# A nanobody against the bacterial protein BCTnown

The starting design is a 125-residue nanobody that sits across a helix and a strand of its target, BCTnown. Every structure and binding effect described here is computed, and none is measured.

Target: MKYLSDFTQEKQTALFKETGAFFAFSQQQFEESKVEGVDYVSLVAGLVVPKENAKRLIEELEKINIEGVNNDLDEHGKKAIIRRELFNHECFYTGDISDCVDKLASYKITEEEIQAHYEYILKTEDVD

Starting design: QVQLVESGGGVVQTGDSLMLSCTVSGHISIYDMLGWFRQTPRKQREFVAAITVIMGSKIYGNSVKGRFTVSRDNAKNMVYLRMNSLKPEDTAVYFCAVADLIVDLGDRLKSVKYWGQGTQVTVSS

Folding the sequences together gives this model.
């Protein structure tokens, strides 16, 4: 079963190459990866990009994510995705669905839908 | 022209949970992030957590990762900070903030465009 990154990773990698974006989590990593004479800005989480490409990067990342979510829904459907994320976030171990609710907000899958499927799986499956 | 009003601060015991709320009034774009900073006397404001408007990505400061959760309700124009497993070290004034997602390198505090007035959180031993 695919995850969201399987629908988005190839396009995201190509976009980073096209825009000159890269991750740097230290000054040393930044100095090793930068191109001389280029003004960089940062986005959160260590992502840096040439200033002239920053808005394009943000806009295209949004498009890639939306397309990825739609493709995931088309291939798997809501119930399979909810199940996948409940296990991926260890919700049956913790008894807490909040990470899954946060992840699936962009899918327009409500907390009520997630809770209902969580309870269904608890009754019908061995979740160990 | 963005206004931020925090609520939910108070006095709690070590190990307790608390949820802060921030009402956001005004225009917010895909080029923004919404979040929380905190400040103790004689220190610079410390980044706590943020959520990007684009895709809703969440970022946490190292001292709160795993204990705090930031979230957003677009319909109500609210940003939340749920704080679990509170420690005396979490005692601070907590500020809601709107920041540019795009920042000049090394300039985290200058990326903030709007600050709330702050709400006090005090964690007793």
């Amino acid at each position: 079963m695919k995850y969201l990154s399987d629908f988005t990773q190839e396009k995201q990698t190509a976009l980073f190459k096209e825009t000159g974006a890269f991750f740097a989590f230290s000054q040393q990593q930044f100095e090793e990866s930068k191109v001389e004479g280029v003004d960089y800005v940062s986005l959160v989480a260590g992502l840096v990009v040439p200033k002239e490409n920053a808005k394009r990067l943000i806009e295209e990342l949004e498009k890639i994510n939306i397309e990825g979510v739609n493709n995931d829904l088309d291939e798997h459907g809501k119930k399979a995705i909810i199940r996948r994320e409940l296990f991926n976030h260890e919700c049956f171990y913790t008894g807490d669905i909040s990470d899954c609710v946060d992840k699936l907000a962009s899918y327009k899958i409500t907390e009520e839908e997630i809770q209902a499927h969580y309870e269904y799986i608890l009754k019908t499956e061995d979740v160990d | 022209q963005v206004q931020l009003v925090e609520s939910g601060g108070g006095v709690v015991q070590t190990g307790d949970s608390l949820m802060l709320s921030c009402t956001v009034s005004g225009h917010i774009s895909i080029y923004d992030m919404l979040g929380w900073f905190r400040q103790t006397p004689r220190k610079q404001r410390e980044f706590v957590a943020a959520i990007t408007v684009i895709m809703g990505s969440k970022i946490y400061g190292n001292s709160v990762k795993g204990r705090f959760t930031v979230s957003r309700d677009n319909a109500k124009n609210m940003v939340y900070l749920r704080m679990n497993s509170l420690k005396p070290e979490d005692t601070a004034v907590y500020f809601c903030a709107v920041a540019d997602l795009i920042v000049d390198l090394g300039d985290r505090l200058k990326s903030v465009k709007y600050w709330g007035q702050g709400t006090q959180v005090t964690v007793s031993s």

Numbering is sequential along each chain, with no antibody scheme. The binder's CDR1 lies on the target helix bearing K55, I58, E59 and E62. CDR2 spans that helix and target V44 and reaches target D102, while CDR3 follows the target strand from Y40 to V44, with a backbone hydrogen bond between binder V103 and target S42.

Each mutant is compared with the template, the best design so far. Its substitutions are kept only if it becomes the new template.

## The CDR2 rim and the CDR3 core

Binder G56, in CDR2, makes no lasting contact with the target. Does G56N compromise binding relative to the starting design?

Result: No, it is a predicted improvement, and this mutant becomes the template. N56 only grazes target D102 and A105. A polar side chain may suit this acidic edge, but such light contact explains little.

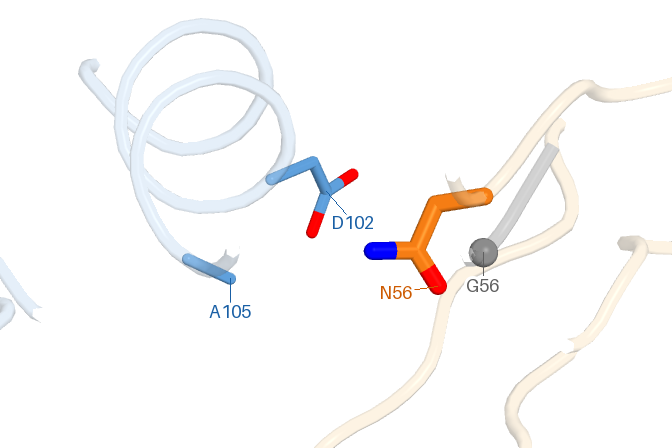
G56N beside target D102 and A105, with the old residue in gray, the new side chain in orange and target residues in blue. In every panel, a dashed line is a polar contact in that particular model; some don't hold up in repeat predictions, and the text doesn't count them.

Binder K58, in CDR2, forms a salt bridge with target D102. What happens to binding in the K58Y mutant?

Result: It is predicted to go down. The tyrosine rests against target D102 and hydrogen-bonds to it, but a neutral hydroxyl is probably a poor exchange for a positive charge.

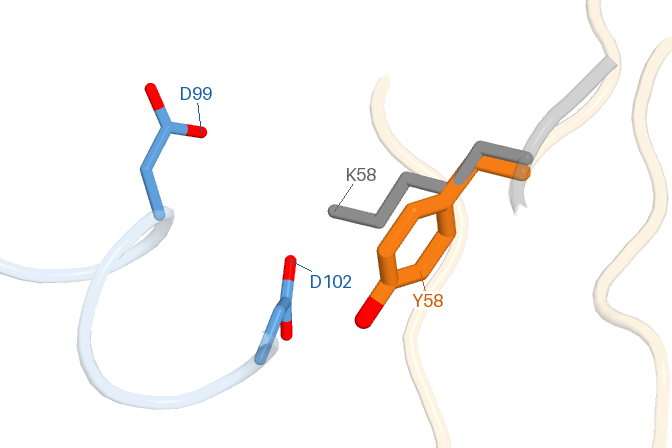
K58Y with target D99 and D102.

Binder I102, in CDR3, nestles among target V41, L43, A54 and I58. Judge the I102M mutant: does binding drop?

Result: Yes, it drops sharply in the prediction, and the binder can no longer be placed reliably. This hollow between strand and helix may need compact, branched isoleucine rather than long, flexible methionine.

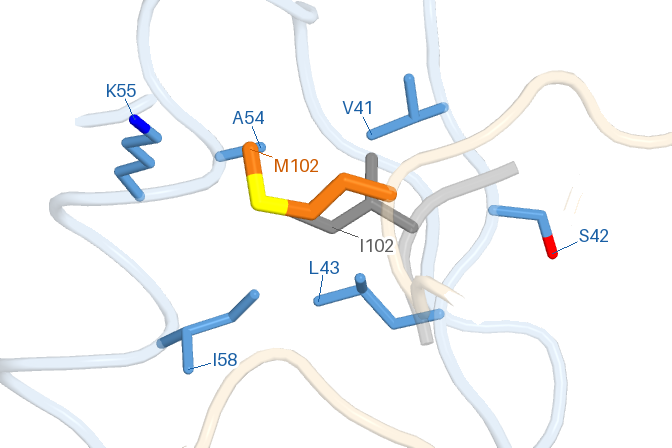
I102M among target V41, S42, L43, A54, K55 and I58.

## The helix face and its neighbors

Binder I30, in CDR1, lies against target I58 and E62. What is the impact of I30L on binding strength?

Result: Predicted strength decreases. L30 keeps no consistent hold on the target, although binder M55 picks up target L61. Leucine is the same size as isoleucine, so the position of the branch probably matters.

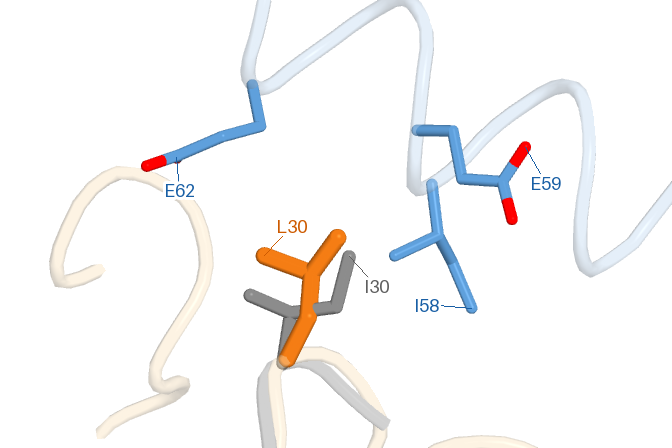
I30L near target I58, E59 and E62.

Binder Y31, in CDR1, covers target K55, I58 and E59 and hydrogen-bonds to E59. Binder T52, in CDR2, brushes target V44. Does combining Y31N with T52S compromise binding?

Result: Yes, severely in the prediction, which leaves the binding mode uncertain. Both substitutions remove nonpolar surface. Losing the aromatic ring is a plausible cause, but this mutant cannot separate the two effects.

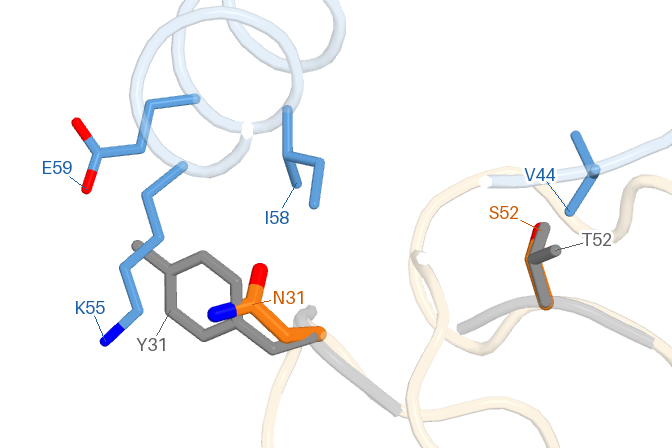
Y31N and T52S laid onto the template's pose, with target V44, K55, I58 and E59.

Binder L101, in CDR3, touches target L43 and I58. What happens to binding in the L101F mutant?

Result: It is expected to fall steeply, and no dependable arrangement of the complex emerges. Phenylalanine is hydrophobic too, but its rigid ring may be too bulky for the space between strand and helix.

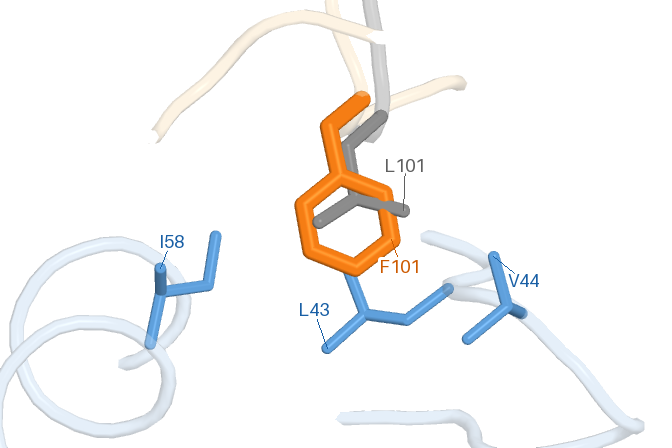
L101F with target L43, V44 and I58.

Binder Y31 supplies both a broad contact with the helix and a hydrogen bond to target E59. Judge the Y31D mutant: does binding drop?

Result: Yes, the predicted drop is large, and the binder's position becomes unclear. Aspartate probably cannot cover the helix as the ring does, and its charge could also repel target E59.

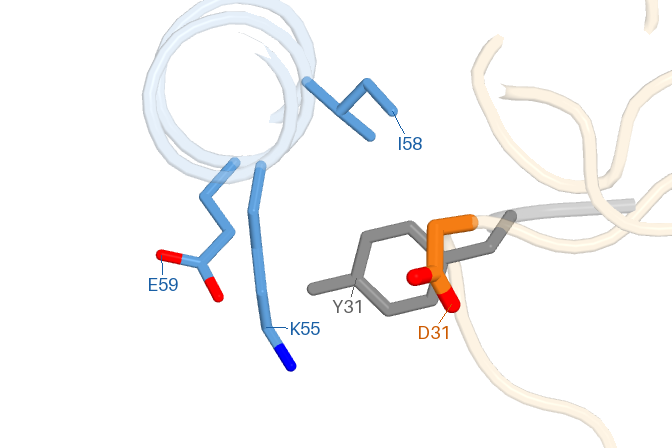
Y31D facing target K55, I58 and E59.

The same tyrosine rests on target I58 and alongside target K55 and E59. What is the impact of the nonpolar substitution Y31L on binding strength?

Result: Computed strength decreases greatly, again without a trustworthy pose. Neither an acidic nor an aliphatic side chain replaces Y31, which suggests that the site needs the flat ring, the hydroxyl or both.

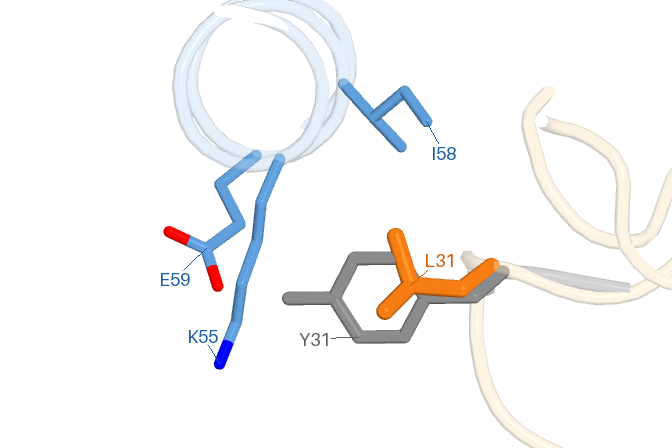
Y31L facing target K55, I58 and E59.

Binder I54, in CDR2, contacts target I58, L61 and E62. Binder R108, in CDR3, hydrogen-bonds to the backbone of target L43. Does I54L together with R108N compromise binding?

Result: Yes, the predicted loss is large, and the complex cannot be modelled with confidence. Leucine may fit the helix poorly, or asparagine may be too short to reach the target backbone. Neither substitution can be blamed alone.

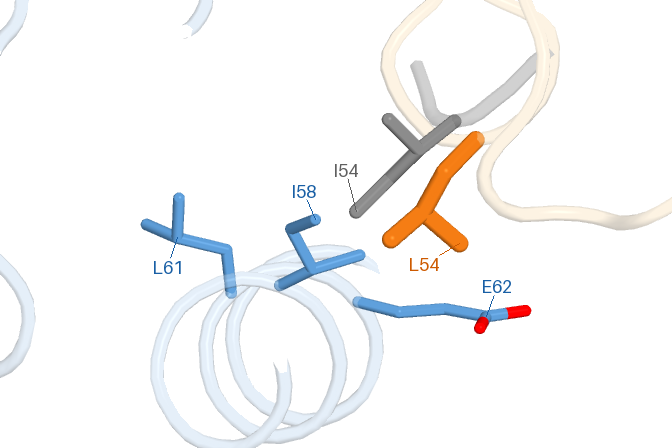
I54L laid onto the template's pose, with target I58, L61 and E62.

Binder I30 meets the helix at target I58 and E62. What happens to binding in the I30P mutant?

Result: It is predicted to go down. P30 has no persistent target contact, and binder M55 trades target N65 for L61. Proline probably lacks isoleucine's reach and may also reshape CDR1.

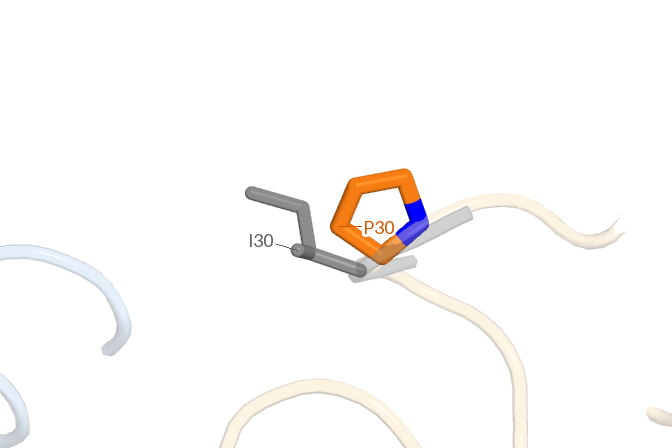
I30P, with the template laid onto the mutant's pose.

## Along the strand and across the helix

Binder T52 lightly touches target V44, and binder D104, in CDR3, forms a salt bridge with target K51. Judge the mutant carrying T52I and D104G: does binding drop?

Result: Yes, it drops steeply in the model, with no reliable placement of the binder. Glycine removes the charge and may loosen CDR3, though this mutant alone cannot show which substitution is responsible.

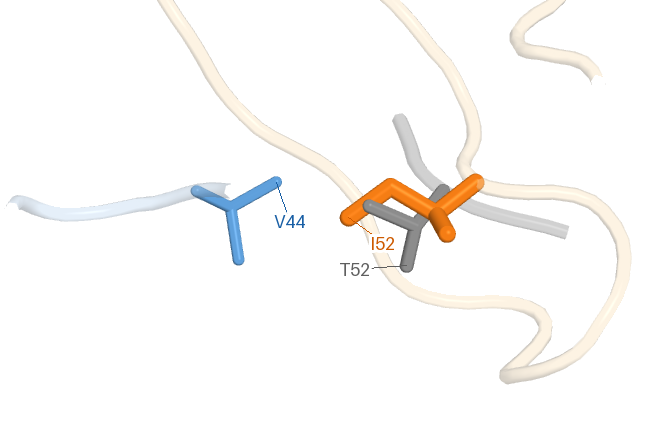
T52I next to target V44.

Binder D104 pairs its negative charge with target K51. What is the impact of D104I on binding strength?

Result: Predicted strength decreases. I104 only skims target V41, while binder V103 regains the backbone hydrogen bond to target S42 seen in the starting design. These contacts apparently do not repay the lost salt bridge.

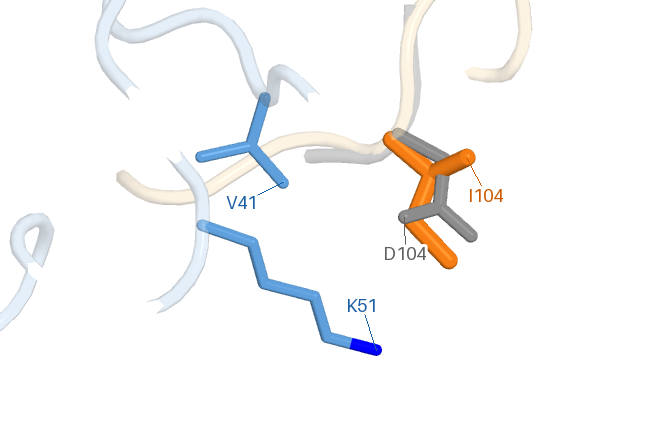
D104I with target V41 and K51.

Binder I54 sits on target I58, L61 and E62. Does I54V compromise binding relative to the template?

Result: No, it is a predicted improvement, and this mutant, which retains G56N, becomes the template. V54 keeps the same partners, and neighboring binder M55 now reaches target L61. Trimming one carbon while keeping the branch next to the backbone may let CDR2 settle more snugly.

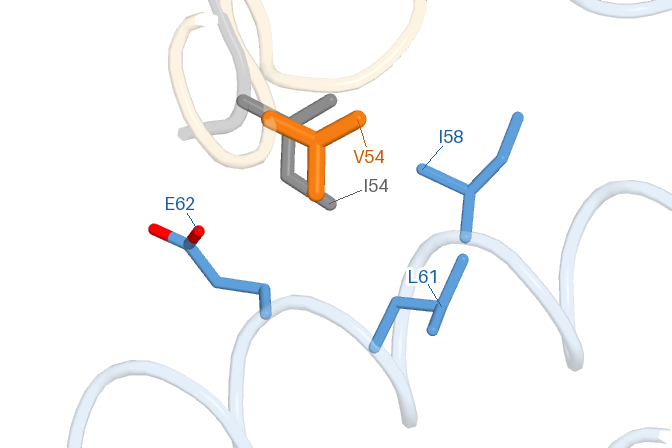
I54V against target I58, L61 and E62.

In this template, binder I30 touches target I58, E59 and E62. What happens to binding in the I30S mutant?

Result: It is expected to fall sharply. S30 just brushes target I58, and binder Y31 no longer rests against target E59. Together with the leucine and proline mutants, this suggests that isoleucine's particular shape helps seat CDR1 on the helix.

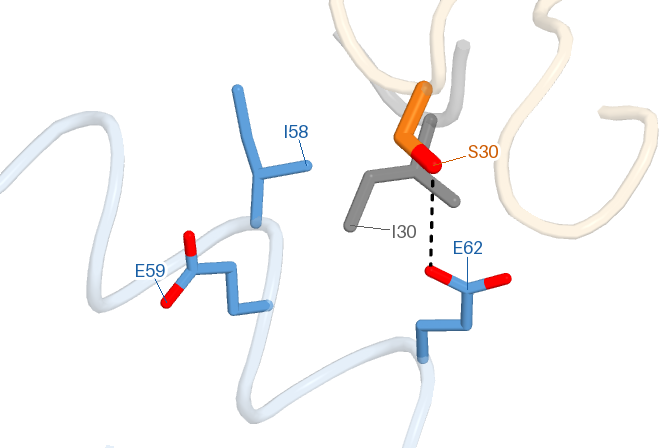
I30S near target I58, E59 and E62.

Binder T52 now rests against target V44, while binder L109, in CDR3, has no regular target contact. Judge the mutant carrying T52I and L109A: does binding drop?

Result: No, predicted binding climbs, and both substitutions join the template. I52 stays on target V44, and A109 remains clear of the target. Binder N56 gains hydrogen bonds to target D102, including to its backbone. Meanwhile, binder M55 loses target N65, binder I102 loses target L43, and binder D73 approaches the similarly charged target E111.

Isoleucine may suit nonpolar V44 better than threonine does, but the gain cannot be assigned to either substitution. The result does make D104G the likelier cause of the earlier loss involving T52I.

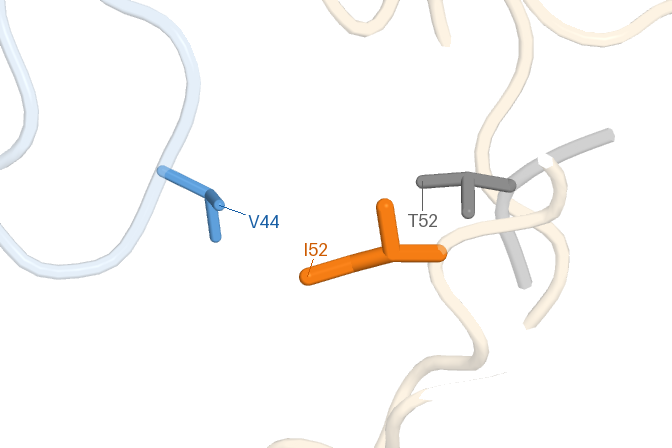
T52I against target V44.

Binder D104 still forms its salt bridge with target K51. What is the impact of D104T on binding strength?

Result: Computed strength decreases greatly. T104 makes no sustained contact, binder V54 and M55 both leave target L61, and binder N56 loses a hydrogen bond to target D102. Every mutant lacking D104 fares worse, so its charge pair probably helps hold the whole binder in position.

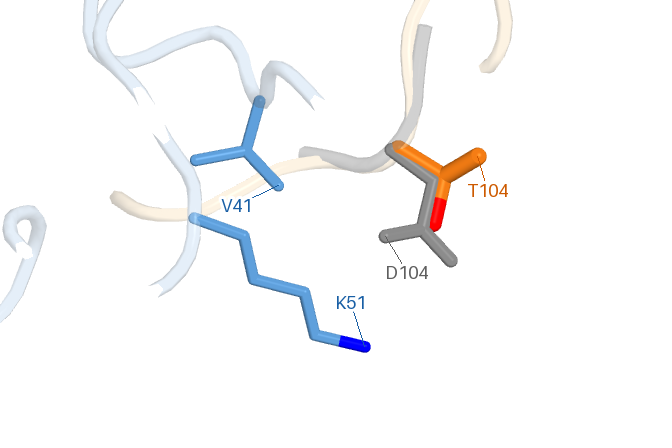
D104T with target V41 and K51.

## The interface as a whole

The best design carries T52I, I54V, G56N and L109A. It is predicted to bind far better than the starting design, and its interface is modelled with confidence.

Final design: QVQLVESGGGVVQTGDSLMLSCTVSGHISIYDMLGWFRQTPRKQREFVAAIIVVMNSKIYGNSVKGRFTVSRDNAKNMVYLRMNSLKPEDTAVYFCAVADLIVDLGDRAKSVKYWGQGTQVTVSS

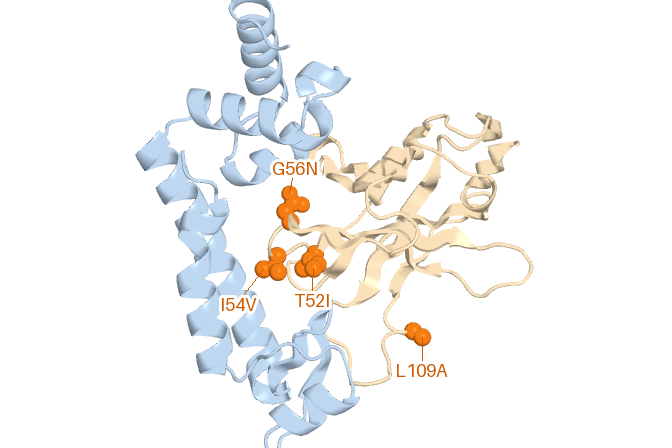
The final complex, with the target in pale blue, the binder in pale orange and the side chains that differ from the start as orange spheres.

The predictions favor closely fitted hydrophobic side chains around target I58 and the adjacent strand. Binder I30, Y31, L101 and I102 carry this core, with Y31 also hydrogen-bonding to target E59. In CDR2, the favored combination puts a small, branched V54 on the helix, I52 on target V44 and a polar N56 beside target D102.

At the rim, the predictions favor complementary charges: binder K58 for target D102 and binder D104 for target K51. Binder V103, L105 and R108 line the strand, and framework K76 and R82 pair with acidic target residues, though none of these is tested on its own.

The changes to avoid, by these predictions, are neutralizing binder K58 or D104, removing the ring of Y31, and assuming that hydrophobic residues are interchangeable. Even I30L, L101F and I102M lower predicted binding, so this target appears to want the right shape as well as a nonpolar surface.